Fitting a helical minibinder to a DUF2141 protein

The surface covered by the binder was a stretch of beta strands, rich in aromatic side chains and bordered by loops, on the DUF2141 domain-containing protein of Glaciecola punicea. The binder, 68 residues long, met it with two helices. Every structure and binding effect here was computed, not measured.

Target sequence: MKLLNTLLTVTLLSTALCVSAKTSQLNVTFKHIEKNEGNLMVALYNSKANYKGEGSPVQYASVPASAQKVSYTFKDLEKGTYAIKLFHDVNNNGKMDTNMFGIPQEGYGFSNNVGKFGEPDFIDAAFAVDGISAIEIIVR

Starting binder: EEEEEEEEMLEELMEMLERFLKMQKKMREAMKKGPNSFEARFAILQYRSMLREFIERLREFLEFLESQ

In silico complex, binder last:
């Protein structure tokens, strides 16, 4: 009885210590930023359902668009499959910036540089994160 | 003859139109999360960008037809 309870307790503790570590990180480089103003608004998705809007991104970032190429690091990630959507908030007002005639002033992008016309499926934008991973995204 | 090129351009336009109409549905769903949400702002930008691309492709098609 005591030995069995002790083994169960050790097993539970060992399992808890082995449960999902958030030790991965993702370095993202954003390229071809034509207007060096405002911020890139970035959403990181960890599933097809969240990517399609059935849930929420696991992290958001606001990255100053201070140069034609800028970087950001997402930390504390579980190993897994991810995708990114982003847009450039040029005037930094938290709203999509358009002139009075409805002309958009902002760029957007996806991971894997897909989505030339329309939103790519999650699998097309998907990339793996395991340990220290890095990707590049072209801002449109 | 140039009929094959015309058919390819028209097929591309039809595919673009279909994707554009699907984007309208996505934009409506994204707006349910609020007009200032990331999803709504992204969808509106994407929708307008797709419209611009479609118009440009239409202009290219018209120029092709006029050159025949």
């Amino acid at each position: 009885m005591k030995l069995l309870n002790t083994l169960l307790t050790v097993t539970l503790l060992s399992t808890a210590l082995c449960v999902s570590a958030k030790t991965s990180q993702l370095n993202v480089t954003f390229k071809h930023i034509e207007k060096n103003e405002g911020n890139l608004m970035v959403a990181l998705y960890n599933s097809k359902a969240n990517y399609k809007g059935e849930g929420s991104p696991v992290q958001y970032a606001s990255v100053p668009a201070s140069a034609q190429k800028v970087s950001y690091t997402f930390k504390d990630l579980e190993k897994g499959t991810y995708a990114i959507k982003l847009f450039h908030d040029v005037n930094n007002n938290g709203k999509m910036d358009t002139n009075m005639f409805g002309i958009p002033q902002e760029g957007y992008g996806f991971s894997n540089n897909v989505g030339k016309f329309g939103e790519p499926d999650f699998i097309d934008a998907a990339f793996a994160v395991d340990g220290i991973s890095a990707i590049e995204i072209i801002v449109r | 003859e140039e009929e094959e090129e015309e058919e390819e351009m028209l097929e591309e336009l039809m595919e673009m139109l279909e994707r554009f109409l699907k984007m309208q549905k996505k934009m409506r769903e994204a707006m349910k999360k609020g007009p200032n949400s990331f999803e709504a702002r992204f969808a509106i930008l994407q929708y307008r960008s797709m419209l611009r691309e479609f118009i440009e492709r239409l202009r290219e098609f018209l120029e092709f037809l006029e050159s025949q």

Each round mutated the incumbent, the best binder so far, and only predicted improvements were carried forward.

Round one combined Phe38 to Met, Phe42 to Gln and Leu45 to Ile. The original residues, all on the second helix, gathered around target Phe87. Relative to the starting design, the mutations made a poorer predicted binder. No reliable pose emerged, so blaming the lost rings was only a guess.

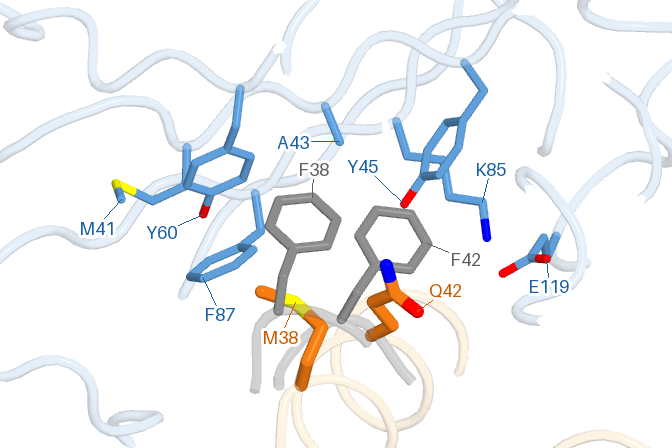
Phe38 to Met and Phe42 to Gln (old side chains gray, new orange) by target Tyr60, Lys85 and Phe87 (blue). These views use one predicted model apiece and draw its polar contacts as dashes; the text counts only contacts that most of the models share.

Round two paired Arg48 to Tyr with Glu53 to Gln, where the old residues touched target Pro104 and Phe117, respectively. The pair was predicted to be tighter and became the incumbent. Both contacts survived, and Gln53 added a hydrogen bond to the backbone of target Lys116, though either mutation could have supplied the gain.

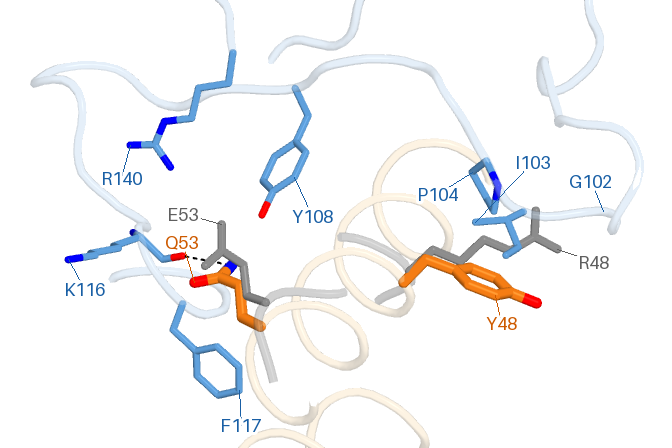
Arg48 to Tyr and Glu53 to Gln, with target Pro104, Lys116 and Phe117.

Round three tried Glu11 to Lys and Met16 to Lys on the first helix. Glu11 had no lasting partner, while Met16 rested on target Phe117. With these mutations, the design was expected to bind worse. Lys11 stayed free and Lys16 only grazed the ring, suggesting that a useful hydrophobic contact had weakened.

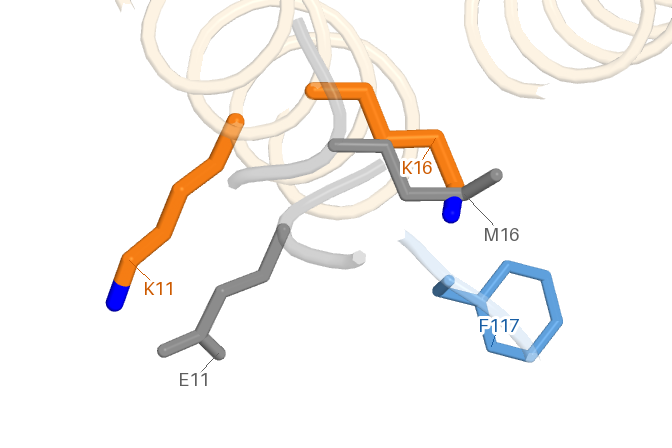
Met16 to Lys and Glu11 to Lys, with target Phe117.

Round four changed Phe38 to Asn. The ring had nestled among target Met41, Val42, Ala43, Tyr60, Lys85 and Phe87. Predicted affinity declined sharply. The binder could not be placed with confidence, plausibly because a small polar amide could not fill that largely hydrophobic site.

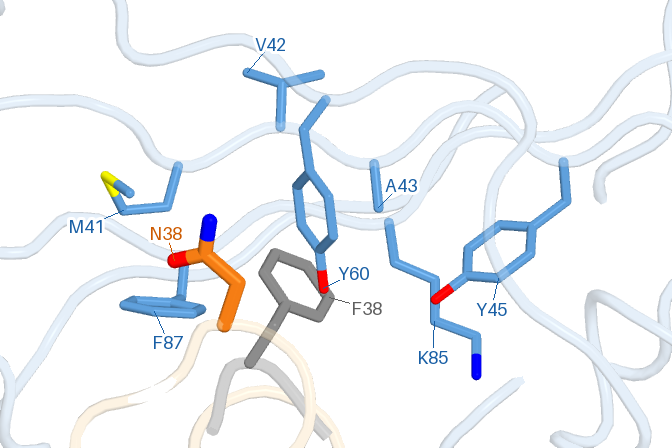
Phe38 to Asn, with target Met41, Ala43, Tyr60 and Phe87.

Round five took Leu45 to Val, where leucine touched target Phe87, Met96, Glu106 and Tyr108. Relative to the incumbent, this made a better predicted binder, and it was kept. Valine held all those contacts except Phe87 in this model. Perhaps the shorter side chain let the helix settle more comfortably.

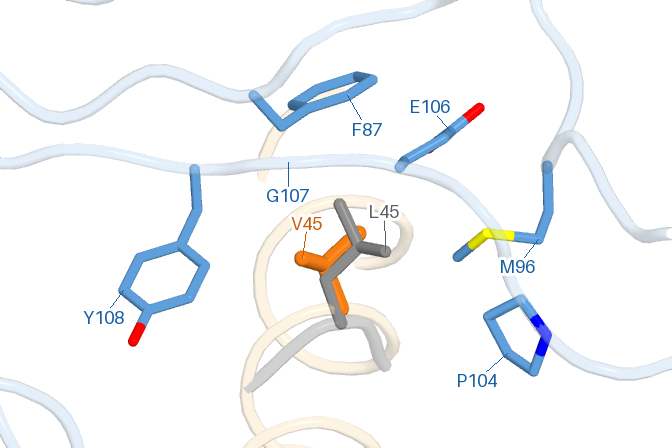
Leu45 to Val, with target Phe87, Met96, Glu106 and Tyr108.

Round six joined Lys33 to Arg with Met50 to Lys. Lys33 had hydrogen-bonded to the backbone of target Gly55, and Met50 lay against target Phe117 and Gly118. Predictions flagged the variant as much looser. Both new residues merely brushed the target, and binder Met16 and Arg19 lost contacts with Phe117. Charge beside that ring may have been costly, but it was not tested alone.

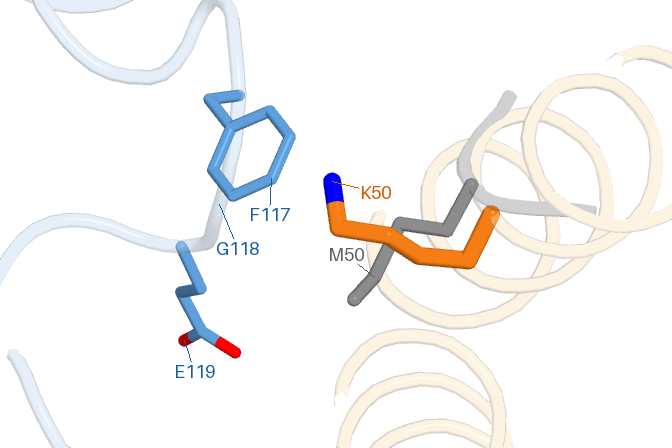
Met50 to Lys, with target Phe117, Gly118 and Glu119.

Round seven changed Met16 to Asn, again replacing the methionine on target Phe117. Once this was done, the design was expected to bind far worse. Asn16 found no stable contact, and binder Arg19 and Met50 also came off the ring. The three residues apparently enclosed it together.

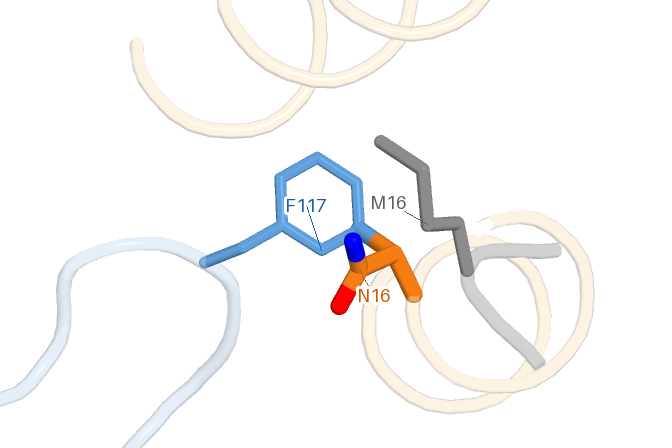
Met16 to Asn, with target Phe117.

Round eight tried Gln46 to Leu, where glutamine leaned on target Tyr108 and Phe110. Computed affinity improved, and leucine joined the incumbent. It kept both aromatic partners and also reached target Gly118 and Glu119. A nonpolar side chain probably suited those rings better than an amide did.

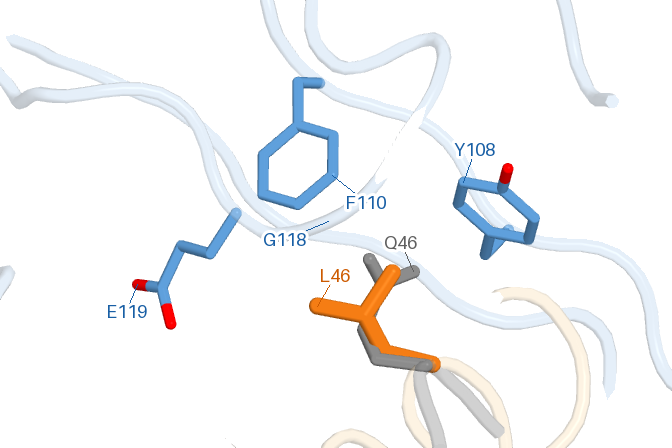
Gln46 to Leu, with target Tyr108, Phe110, Gly118 and Glu119.

Round nine combined Phe38 to Met, Phe42 to Tyr and Leu46 to Val. The phenylalanines shared target Lys85 and Phe87, while leucine covered target Tyr108 and Phe110. Against the incumbent, this made a far poorer predicted binder. Tyr42 gained a hydrogen bond to target Glu119, but Met38 filled less of its site and Val46 retained only target Gly118. Lost packing likely outweighed the new bond.

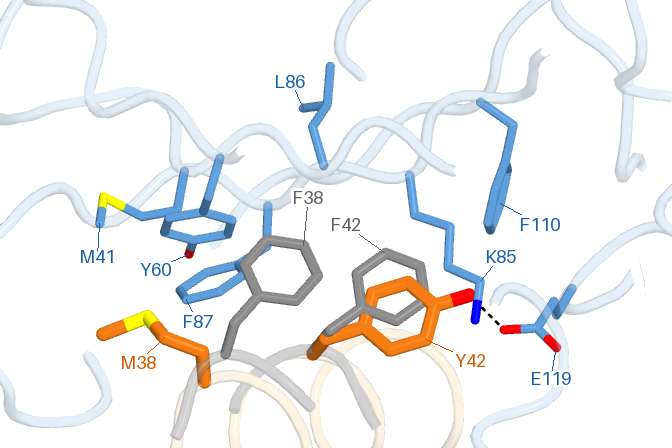
Phe42 to Tyr and Phe38 to Met, with target Tyr60, Phe87, Phe110 and Glu119.

Round ten changed Met31 to Ile, at a first-helix position with no persistent target contact. The prediction was indistinguishable from the incumbent's. Isoleucine found no partner either, which probably explained the tie.

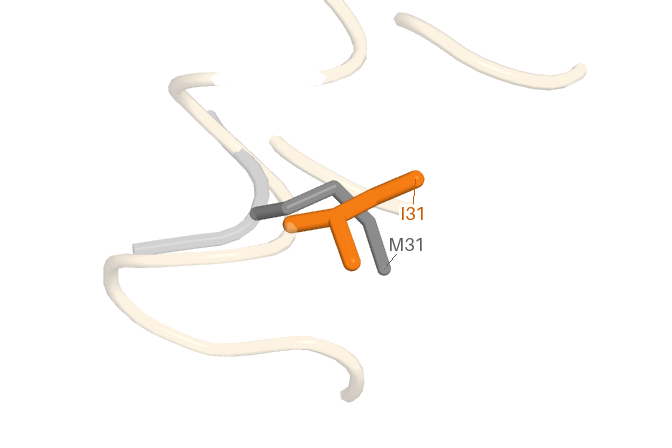
Met31 to Ile, with no target residue near enough to draw.

Round eleven took Arg41 to Lys. Arginine touched target Phe87 and Gly94 and formed salt bridges with target Asp89 and Glu106. With lysine, the design was expected to bind about equally well. The packing remained, and a hydrogen bond to the Gly94 backbone may have offset the lost bridges.

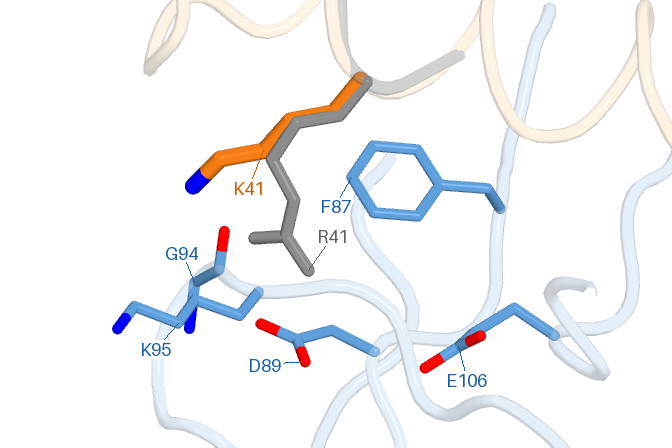
Arg41 to Lys, with target Phe87, Asp89, Gly94 and Glu106.

Round twelve paired Lys26 to Tyr with Gln53 to Val. Lys26 formed a salt bridge with target Glu119, while Gln53 touched target Phe117 and bonded to the neighbouring Lys116 backbone. Modelled affinity declined. Tyr26 hydrogen-bonded to target Lys85 and Glu119, and Val53 kept only the ring contact. Losing the salt bridge, the backbone bond or both could have been responsible.

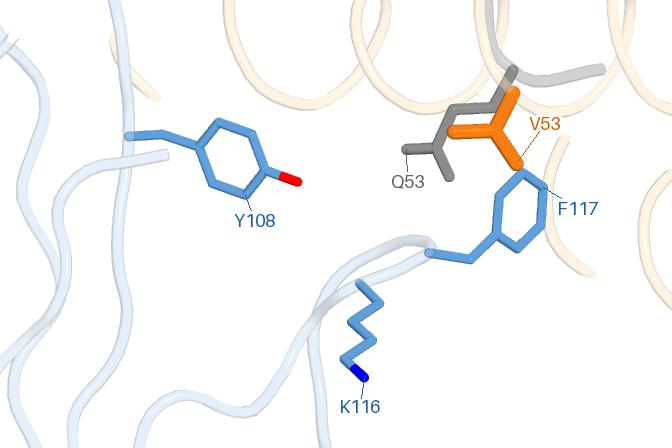
Gln53 to Val, with target Tyr108, Lys116 and Phe117.

Round thirteen tried Leu46 to Met, where leucine spanned target Tyr108, Phe110, Gly118 and Glu119. This made a roughly equivalent predicted binder, so leucine stayed. Methionine kept all but Glu119, and its similar size and greasiness seemed sufficient.

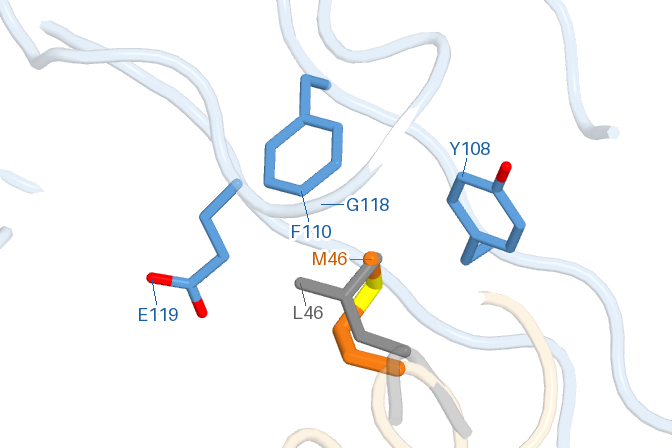
Leu46 to Met, with target Tyr108, Phe110, Gly118 and Glu119.

Round fourteen combined Ala43 to Asp, Tyr47 to Phe and Ser49 to Ala. Only Ser49 had a steady partner, hydrogen-bonding to target Tyr108. The variant was predicted to be tighter, and all three mutations were kept. Ala49 still touched Tyr108, which now hydrogen-bonded to binder Gln53 as that residue let go of target Lys116. Phe47 remained out of contact, and Asp43 sat near the like charge of target Glu119. The rearrangement around Tyr108 may have helped, but no single mutation could be credited.

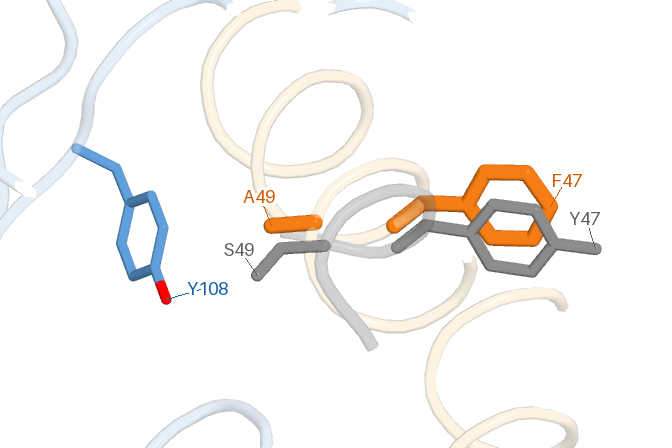
Ser49 to Ala and Tyr47 to Phe, with target Tyr108.

Round fifteen changed Arg19 to Leu. Arginine lay against target Phe117 and hydrogen-bonded to its backbone. With leucine in place, the design was expected to bind about as well. Only the packing survived, suggesting that the bond was dispensable.

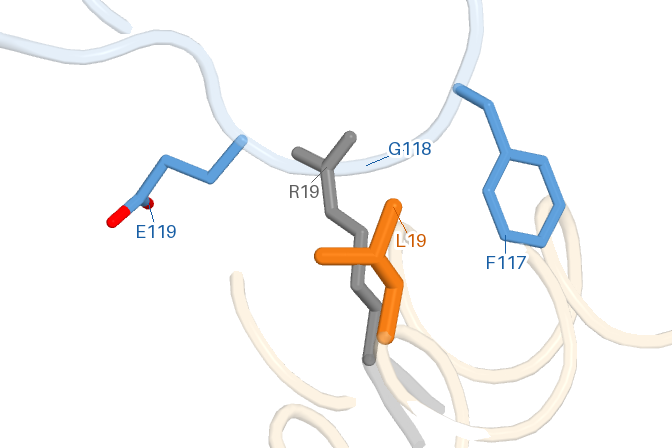
Arg19 to Leu, with target Phe117, Gly118 and Glu119.

Round sixteen took Glu39 to Asp, where glutamate skimmed target Tyr45, Pro57 and Tyr60. Predicted affinity held steady. Aspartate hydrogen-bonded to Tyr45, but at the interface rim such a bond may simply have replaced one to water.

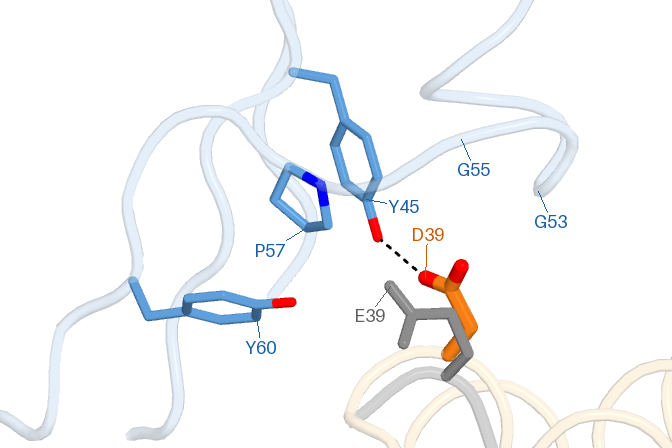
Glu39 to Asp, with target Tyr45, Pro57 and Tyr60.

Round seventeen tried Leu46 to Phe, in the site lined by target Tyr108, Phe110, Gly118 and Glu119. Relative to the incumbent, it made a poorer predicted binder. Phenylalanine reached the same partners, but binder Val45 and Gln53 lost their hold on Tyr108, hinting at crowding.

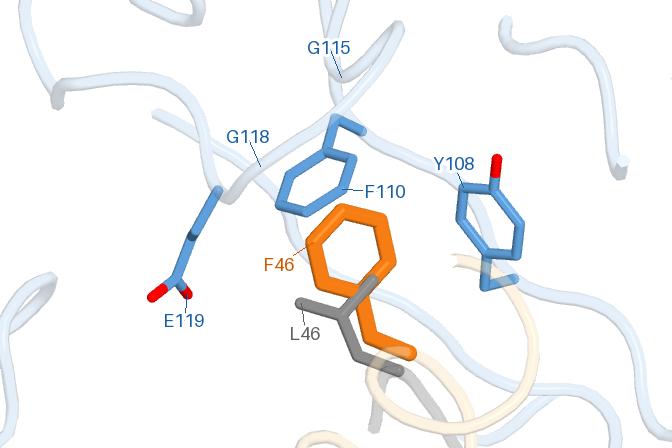
Leu46 to Phe, with target Tyr108, Phe110, Gly118 and Glu119.

Round eighteen changed Ala49 to Met, where alanine sat against target Tyr108. The prediction marked it as looser. Methionine still touched the ring, but binder Gln53 switched from Tyr108 back to target Lys116, and binder Val45 lost a contact it had regained with target Phe87. The extra bulk probably displaced its neighbours.

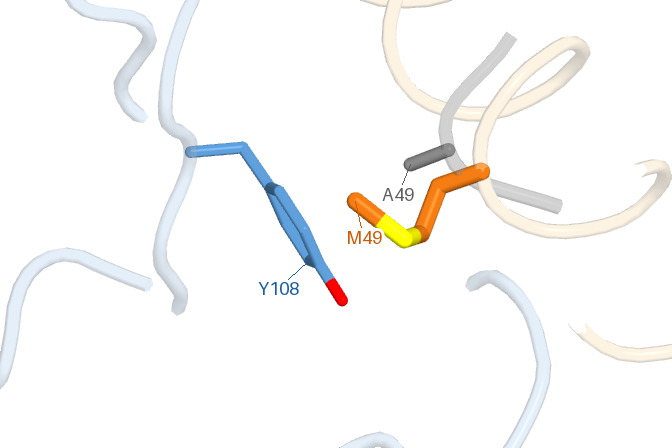
Ala49 to Met, with target Tyr108.

The best design was therefore the incumbent from round fourteen, carrying Ala43 to Asp, Leu45 to Val, Gln46 to Leu, Tyr47 to Phe, Arg48 to Tyr, Ser49 to Ala and Glu53 to Gln. It was predicted to bind far better than the start, through a confidently modelled interface.

Final binder: EEEEEEEEMLEELMEMLERFLKMQKKMREAMKKGPNSFEARFDIVLFYAMLRQFIERLREFLEFLESQ

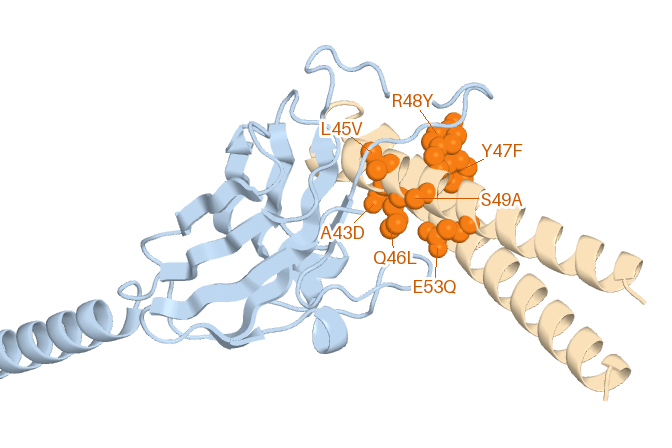
The final complex, with the target pale blue, the binder pale orange and the side chains that differ from the start as orange spheres.

Overall, the predictions favored a hydrophobic face of carefully graded size. Binder Phe38 and Phe42 covered the strands around target Phe87, although only Phe38 was tested alone. Near target Tyr108, the binder did best with valine at 45, leucine or methionine at 46 and a small residue at 49. Around target Phe117, the favored design had methionines at 16 and 50, with either arginine or leucine serving at 19. Binder Tyr48 and Gln53 helped as a pair, and position 41 accepted arginine or lysine. The models argued against a small polar residue at 38, polar or charged replacements for those two methionines, and extra bulk at 46 or 49.